Engineer: The target is the winged helix-turn-helix protein DUF2582 from Fusobacteriota.

Target sequence: MKYSFEMIGNNAGIIWKTLADKPKQSIVELEKETKLKRDEILLALGWLIKEDKLTYEKIGRGIKFYLK

Starting nanobody, numbered sequentially along the chain: QVQLVESGGGLVQAGGSLRLSCAASGRTSRILLVGWFRQAPGKEREFVAAIFSFFSGTYYADSVKGRFTISRDNAKNTVYLQMNSLKPEDTAVYYCAAGLGKPGPGSSEEVYDYWGQGTQVTVSS

In silico complex, binder last:
């Protein structure tokens, strides 16, 4: 089940590891890097925000996410 | 390369408690998830509990919820399973496992890359 606590938390770990290696990624870039789907990435980003592990900035017309 | 060593197993009477330890060595900074599984004789290995290495978050199989507590000490690279109110059906070999970032639910064996040797827990009635 893609939307369980177990899945979202595990996907958050995958996103965290990805951002540690390659900072400042958009959702599109994260899709390419992790092969997770957009909704999986959004839920994982929400988890990281809840954990106070994540921030963002506007770069041009887009939003990039990076670890605090 | 990650190595996991379980300890703390033994014989205990029903209603008793045991604390299992899972000591990790090697490239432990890559561990994102540690889980405990158990296998009773003649049964398939089943999920018990898991903890995230860098997040607040734990989860448990329904059969152990309220009785077992998973915790970690990152300074010692060790994960613990506190098992209280033990029942004879908890008798099994307990394995710890470490996941490095495979997709999937943490209750599934497929997300774990490294496994310990197991420690025997026997609960007598």
């Amino acid at each position: 089940m893609k939307y369980s606590f177990e899945m979202i938390g595990n996907n958050a770990g995958i996103i965290w590891k990805t951002l540690a290696d390659k900072p400042k990624q958009s959702i599109v870039e994260l899709e390419k890097e992790t092969k997770l789907k957009r909704d999986e990435i959004l839920l994982a980003l929400g988890w990281l925000i809840k954990e106070d592990k994540l921030t963002y900035e506007k770069i041009g017309r887009g939003i990039k996410f990076y670890l605090k | 390369q990650v190595q996991l060593v379980e300890s703390g197993g033994g014989l205990v009477q029903a209603g008793g408690s045991l604390r299992l330890s899972c000591a990790a060595s090697g490239r432990t900074s890559r561990i994102l998830l540690v889980g405990w599984f158990r296998q009773a004789p003649g049964k398939e290995r089943e999920f018990v509990a898991a903890i995230f290495s860098f997040f607040s978050g734990t989860y448990y199989a329904d059969s152990v919820k309220g009785r077992f507590t998973i915790s970690r000490d990152n300074a010692k690279n060790t994960v613990y399973l506190q098992m209280n109110s033990l029942k004879p059906e908890d008798t099994a070999v307990y394995y710890c496992a470490a996941g490095l970032g495979k997709p999937g639910p943490g209750s599934s064996e497929e997300v774990y890359d490294y496994w310990g040797q197991g420690t025997q827990v026997t609960v007598s009635s």

Analyst: All the structures and changes in binding here come from prediction, not measurement.

Engineer: Does G101A cost us any predicted binding to the target?

Analyst: Yes, predicted binding drops. Gly101 in the binder's CDR3 only grazes target Ile14, and with alanine the binder cannot be placed reliably. The loop may need glycine's small size or backbone freedom.

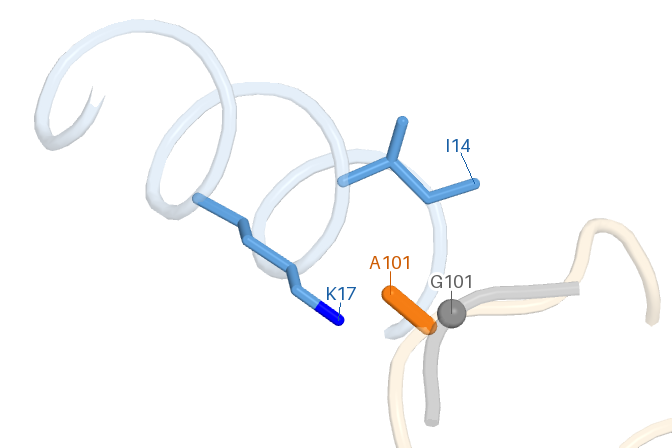
G101A near target Ile14 and Lys17, with the old side chain in gray, the new one in orange and target residues in blue. The close-ups each come from a single predicted structure, whose polar contacts are dashed; a bond that most other predictions lack is treated as absent in the text.

Engineer: Does the G57I variant lose predicted affinity?

Analyst: Yes, computed affinity falls. Gly57 in CDR2 lightly brushes target Phe5, while the isoleucine variant has no dependable binding arrangement. A branched side chain may be hard to accommodate here.

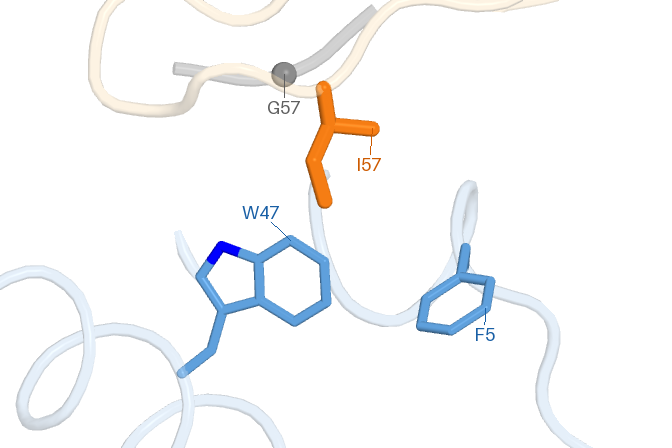
G57I with target Phe5 and Trp47.

Engineer: Is the V111H variant expected to bind worse?

Analyst: Yes, worse in the prediction. Val111 in CDR3 hardly reaches target Asn10, and the histidine complex is uncertain, so the contacts don't explain the loss.

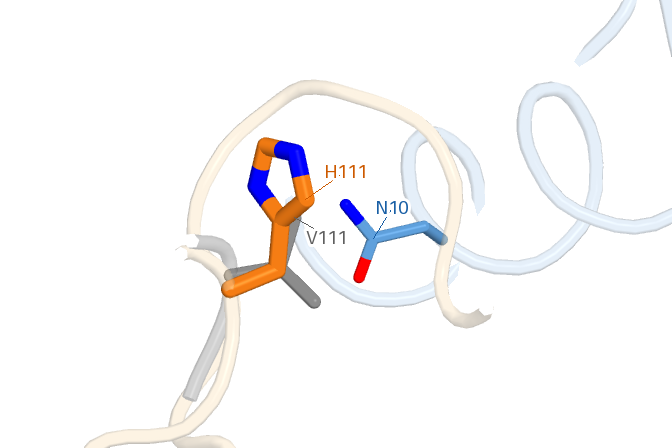
V111H with target Asn10.

Engineer: Is the Y59Q variant worth pursuing for binding?

Analyst: No, it is predicted to bind worse. Tyr59 in CDR2 rests against target Phe5 and Glu6. Glutamine leaves the binder's placement in doubt, perhaps because a flexible amide cannot replace the ring's broad packing surface.

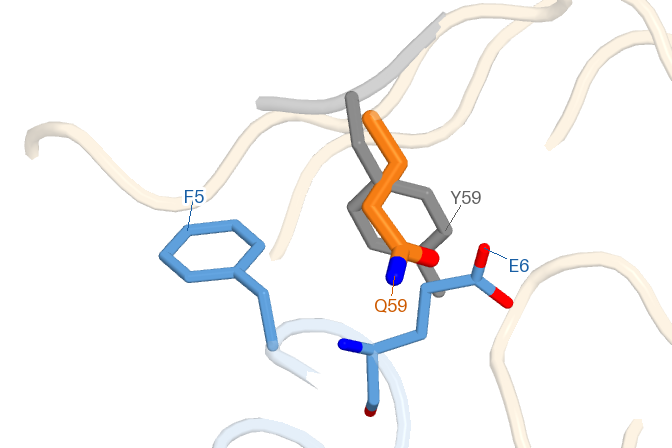
Y59Q laid onto the earlier design's pose, with target Phe5 and Glu6.

Engineer: Does K102D cost us anything in modelled binding?

Analyst: Yes, modelled binding weakens. Lys102 in CDR3 has a backbone hydrogen bond with target Asn10, and the aspartate variant has no trustworthy pose. A backbone bond need not depend on lysine, so the cause might be loop shape or the reversed charge.

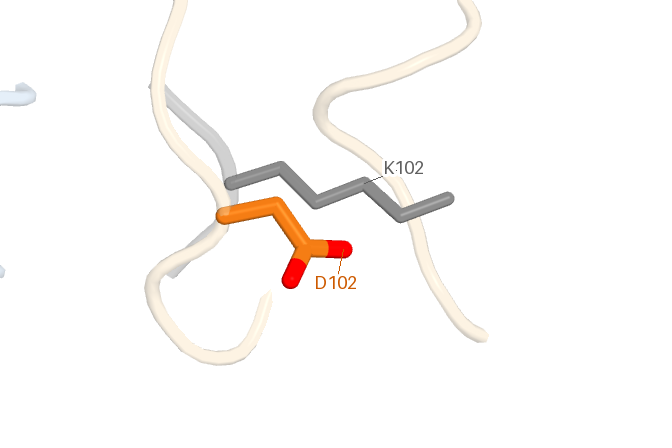
K102D, with no target residue close enough to draw.

Engineer: Does the T58N variant lose computed affinity?

Analyst: No, it gains a great deal of predicted affinity and becomes the parent. Threonine and asparagine at this CDR2 position both just skim target Phe5. Elsewhere, binder Phe55 picks up a contact with target Lys53. The loop may settle differently, but the mutated residue's own contacts don't account for the gain.

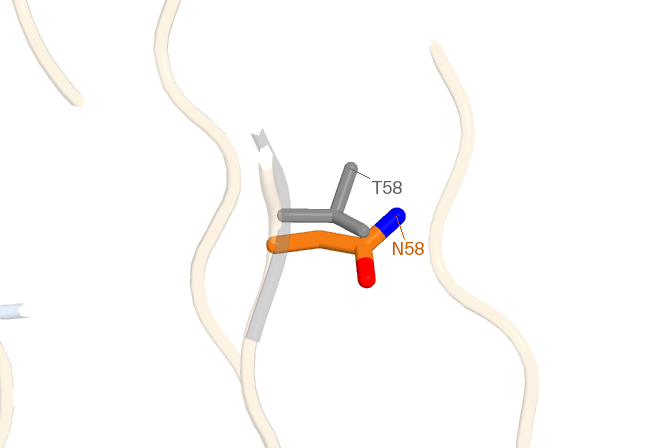
T58N, with no target residue near enough to show.

Engineer: On that parent, is G101L expected to bind worse?

Analyst: Yes, far worse by prediction. Binder Gly101's faint contact with target Ile14 gives way to an uncertain complex. Alanine and leucine both lose, which suggests this spot tolerates side chains poorly.

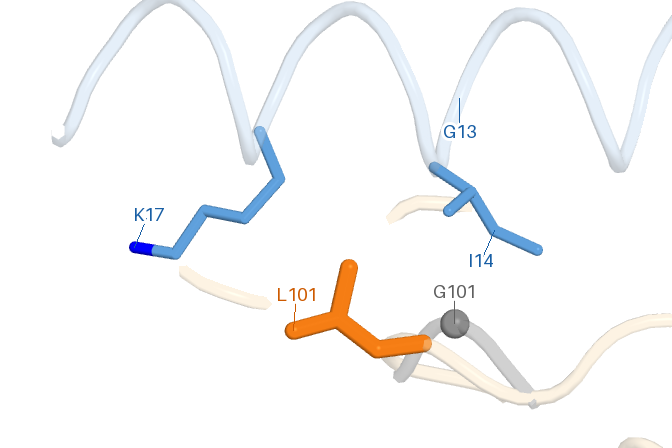
G101L with target Gly13, Ile14 and Lys17.

Engineer: Is the F52Y variant worth pursuing?

Analyst: No, its predicted binding is much weaker. In the parent, Phe52 of CDR2 nestles against target Phe5, Gly9 and Trp47. With tyrosine, no reliable pose emerges. The added hydroxyl probably lacks room or a hydrogen-bond partner in this nonpolar patch.

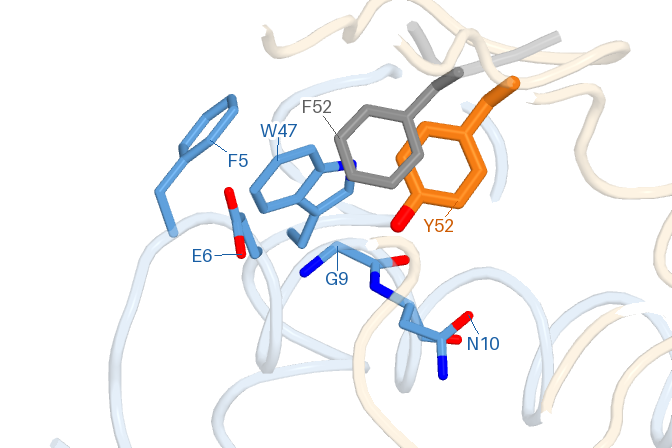
F52Y with target Phe5, Glu6, Gly9, Asn10 and Trp47.

Engineer: Does G57A cost us any predicted binding?

Analyst: Yes, the predicted loss is large. Where binder Gly57 only brushes target Phe5, alanine presses against target Trp47, and binder Phe52 loses its contact with target Phe5. Even a methyl group seems enough to disturb the neighboring aromatic packing.

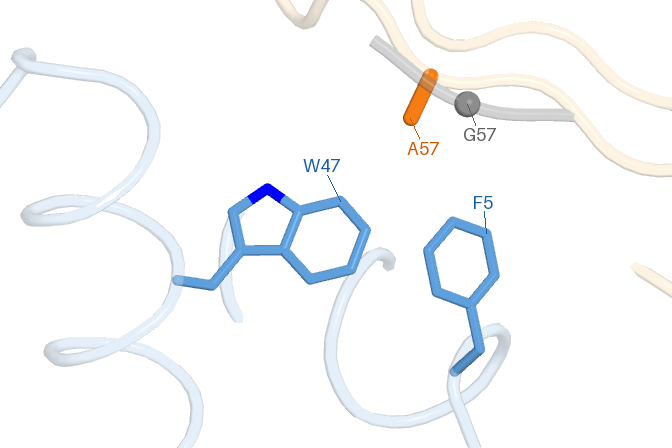
G57A with target Phe5 and Trp47.

Engineer: Does the S107R variant lose modelled affinity?

Analyst: No, modelled affinity is about the same, and the parent keeps serine. Ser107 in CDR3 hydrogen-bonds to target Glu6 through backbone and side chain. Arginine instead lies against that glutamate and forms a salt bridge, while binder Pro105 loses its contact with it. The exchanges appear to cancel.

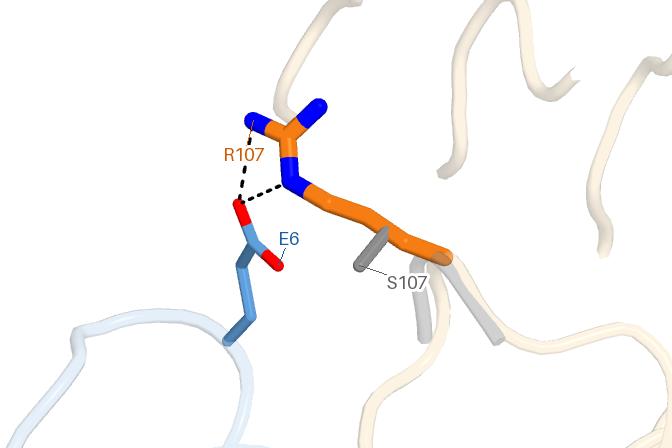
S107R with target Glu6.

Engineer: Is the F54L variant predicted to bind worse?

Analyst: No, it is predicted to bind better, so the parent is now F54L/T58N. Leucine at this CDR2 position sits against target Trp16, as phenylalanine does. Binder Phe55 loses its own contact with that tryptophan, while binder Ser56 gains a hydrogen bond to target Glu51. A smaller hydrophobic side chain may let the loop seat more comfortably.

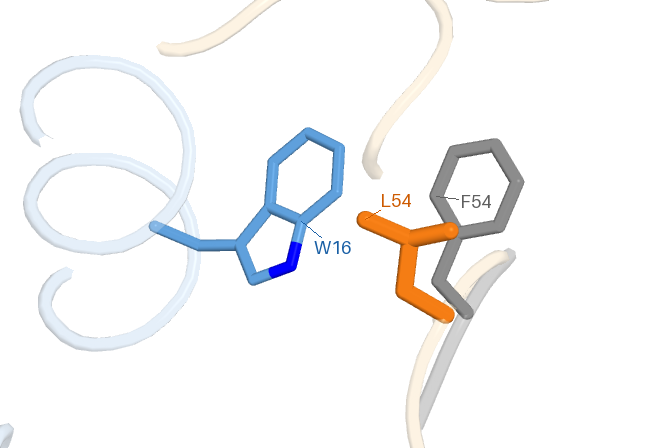
F54L with target Trp16.

Engineer: Is the G57Y variant worth pursuing for binding?

Analyst: No, it is expected to bind far worse. Tyrosine lies against target Phe5 and Trp47, where glycine makes little contact. But binder Phe52 trades target Phe5 for Asn10, and binder Ser56 loses its hydrogen bonds to target Glu51. With isoleucine and alanine also losing, this position seems to need glycine for its neighbors to fit.

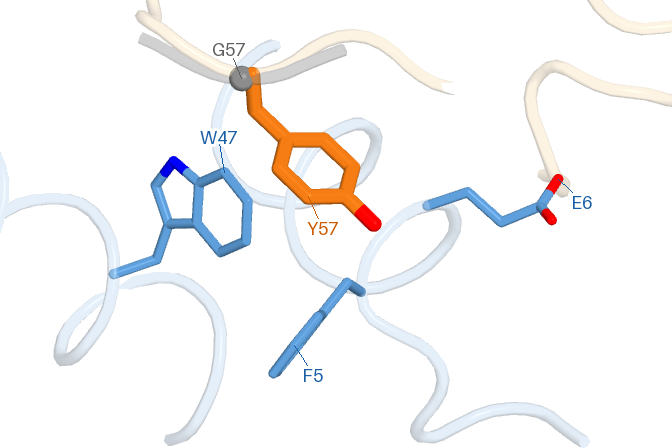
G57Y with target Phe5, Glu6 and Trp47.

Engineer: Does L33V cost us anything in computed binding?

Analyst: Yes, computed binding falls sharply. Leucine and valine at this CDR1 position both scarcely meet target Asn10. However, binder Leu32 loses contact with target Lys17, and binder Ser56 loses its backbone hydrogen bond with target Glu51. Binder Leu33 may support the binding loops from behind.

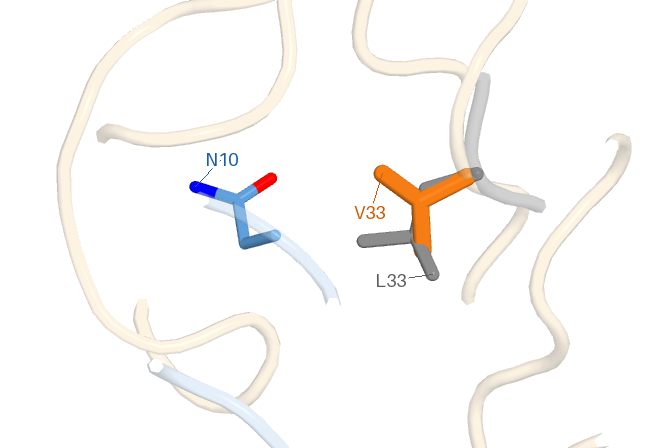
L33V with target Asn10.

Engineer: Does the P105T variant lose predicted affinity?

Analyst: No, it gains predicted affinity, and the mutation joins the parent. Threonine in CDR3 keeps proline's packing against target Glu6 and Met7. Elsewhere, binder Leu32 loses target Lys17, binder Ser56 loses its side-chain hydrogen bond to target Glu51, and binder Ser107 loses its backbone bond with target Glu6. These contacts don't explain the gain, though releasing proline's backbone constraint might help.

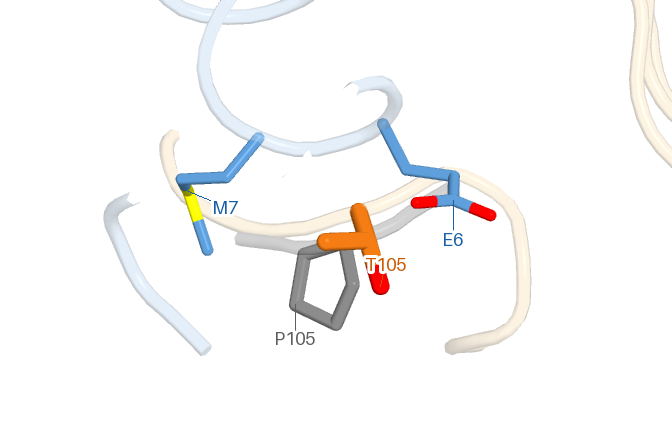
P105T with target Glu6 and Met7.

Engineer: Is the L54S variant expected to bind worse?

Analyst: Yes, far worse in the prediction. Serine still touches target Trp16, as leucine does, so the contact partner alone doesn't explain it. A small polar side chain probably covers the indole ring less well than leucine or phenylalanine.

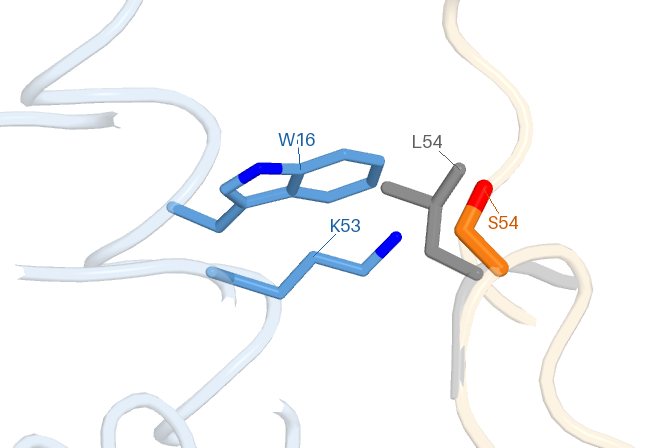
L54S with target Trp16 and Lys53.

Engineer: Is the F55K variant worth pursuing?

Analyst: No, predicted binding is much poorer. Phe55 in CDR2 sits among target Ala12, Gly13, Trp47, Leu48 and Glu51, and the lysine variant cannot be placed with confidence. Losing the ring and putting a charge in this mostly nonpolar site likely outweighs any attraction to the glutamate.

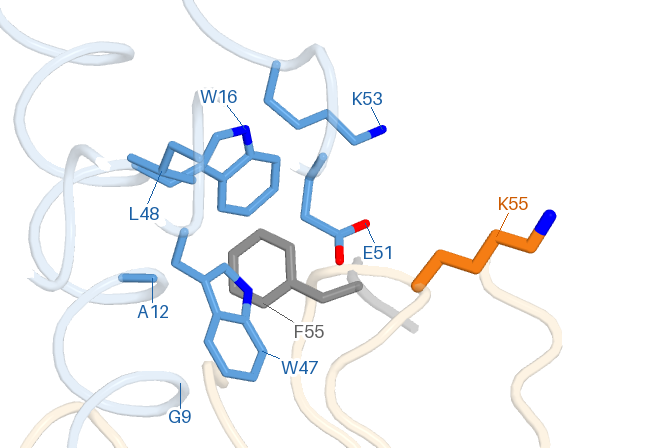
F55K with target Gly9, Ala12, Trp16, Trp47, Leu48, Glu51 and Lys53.

Engineer: Which design comes out best overall?

Analyst: F54L/T58N/P105T, which is predicted to bind far better than the starting nanobody and has a confidently modelled interface.

Its sequence is: QVQLVESGGGLVQAGGSLRLSCAASGRTSRILLVGWFRQAPGKEREFVAAIFSLFSGNYYADSVKGRFTISRDNAKNTVYLQMNSLKPEDTAVYYCAAGLGKPGTGSSEEVYDYWGQGTQVTVSS

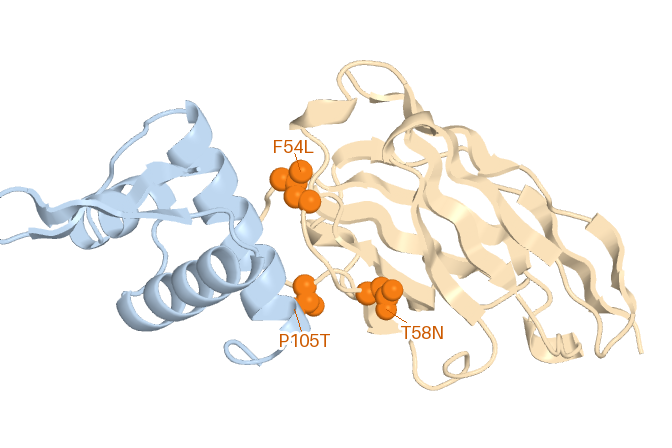
The whole final complex, with the target in pale blue, the binder in pale orange and the F54L/T58N/P105T side chains as orange spheres.

Engineer: What does this target want from a binder?

Analyst: The predictions favor a hydrophobic CDR2 against the target's helices. Binder Phe52 covers target Phe5, Gly9 and Trp47, binder Phe55 fills the site around target Ala12, Gly13, Trp47 and Leu48, and binder Tyr59 lies on target Phe5 and Glu6. Against target Trp16, leucine is the best of the residues tried at binder position 54, and binder Leu32 also meets that ring.

Backbone hydrogen bonds complete the modelled interface, linking binder Ser56 to target Glu51, binder Leu100 to target Lys17, and binder Lys102 and Gly104 to target Asn10. Threonine is preferred to proline at binder position 105, beside target Glu6 and Met7. The predictions also favor binder residues that make little contact: Asn58, Leu33, Gly57 and Gly101.

In the binder, they argue against replacing those glycines, adding a hydroxyl at 52, putting serine at 54 or lysine at 55, and introducing Y59Q, K102D or V111H. An added contact is no guarantee: a salt bridge from position 107 leaves predicted binding about level, and extra packing from position 57 comes with lost contacts nearby and much weaker predicted binding.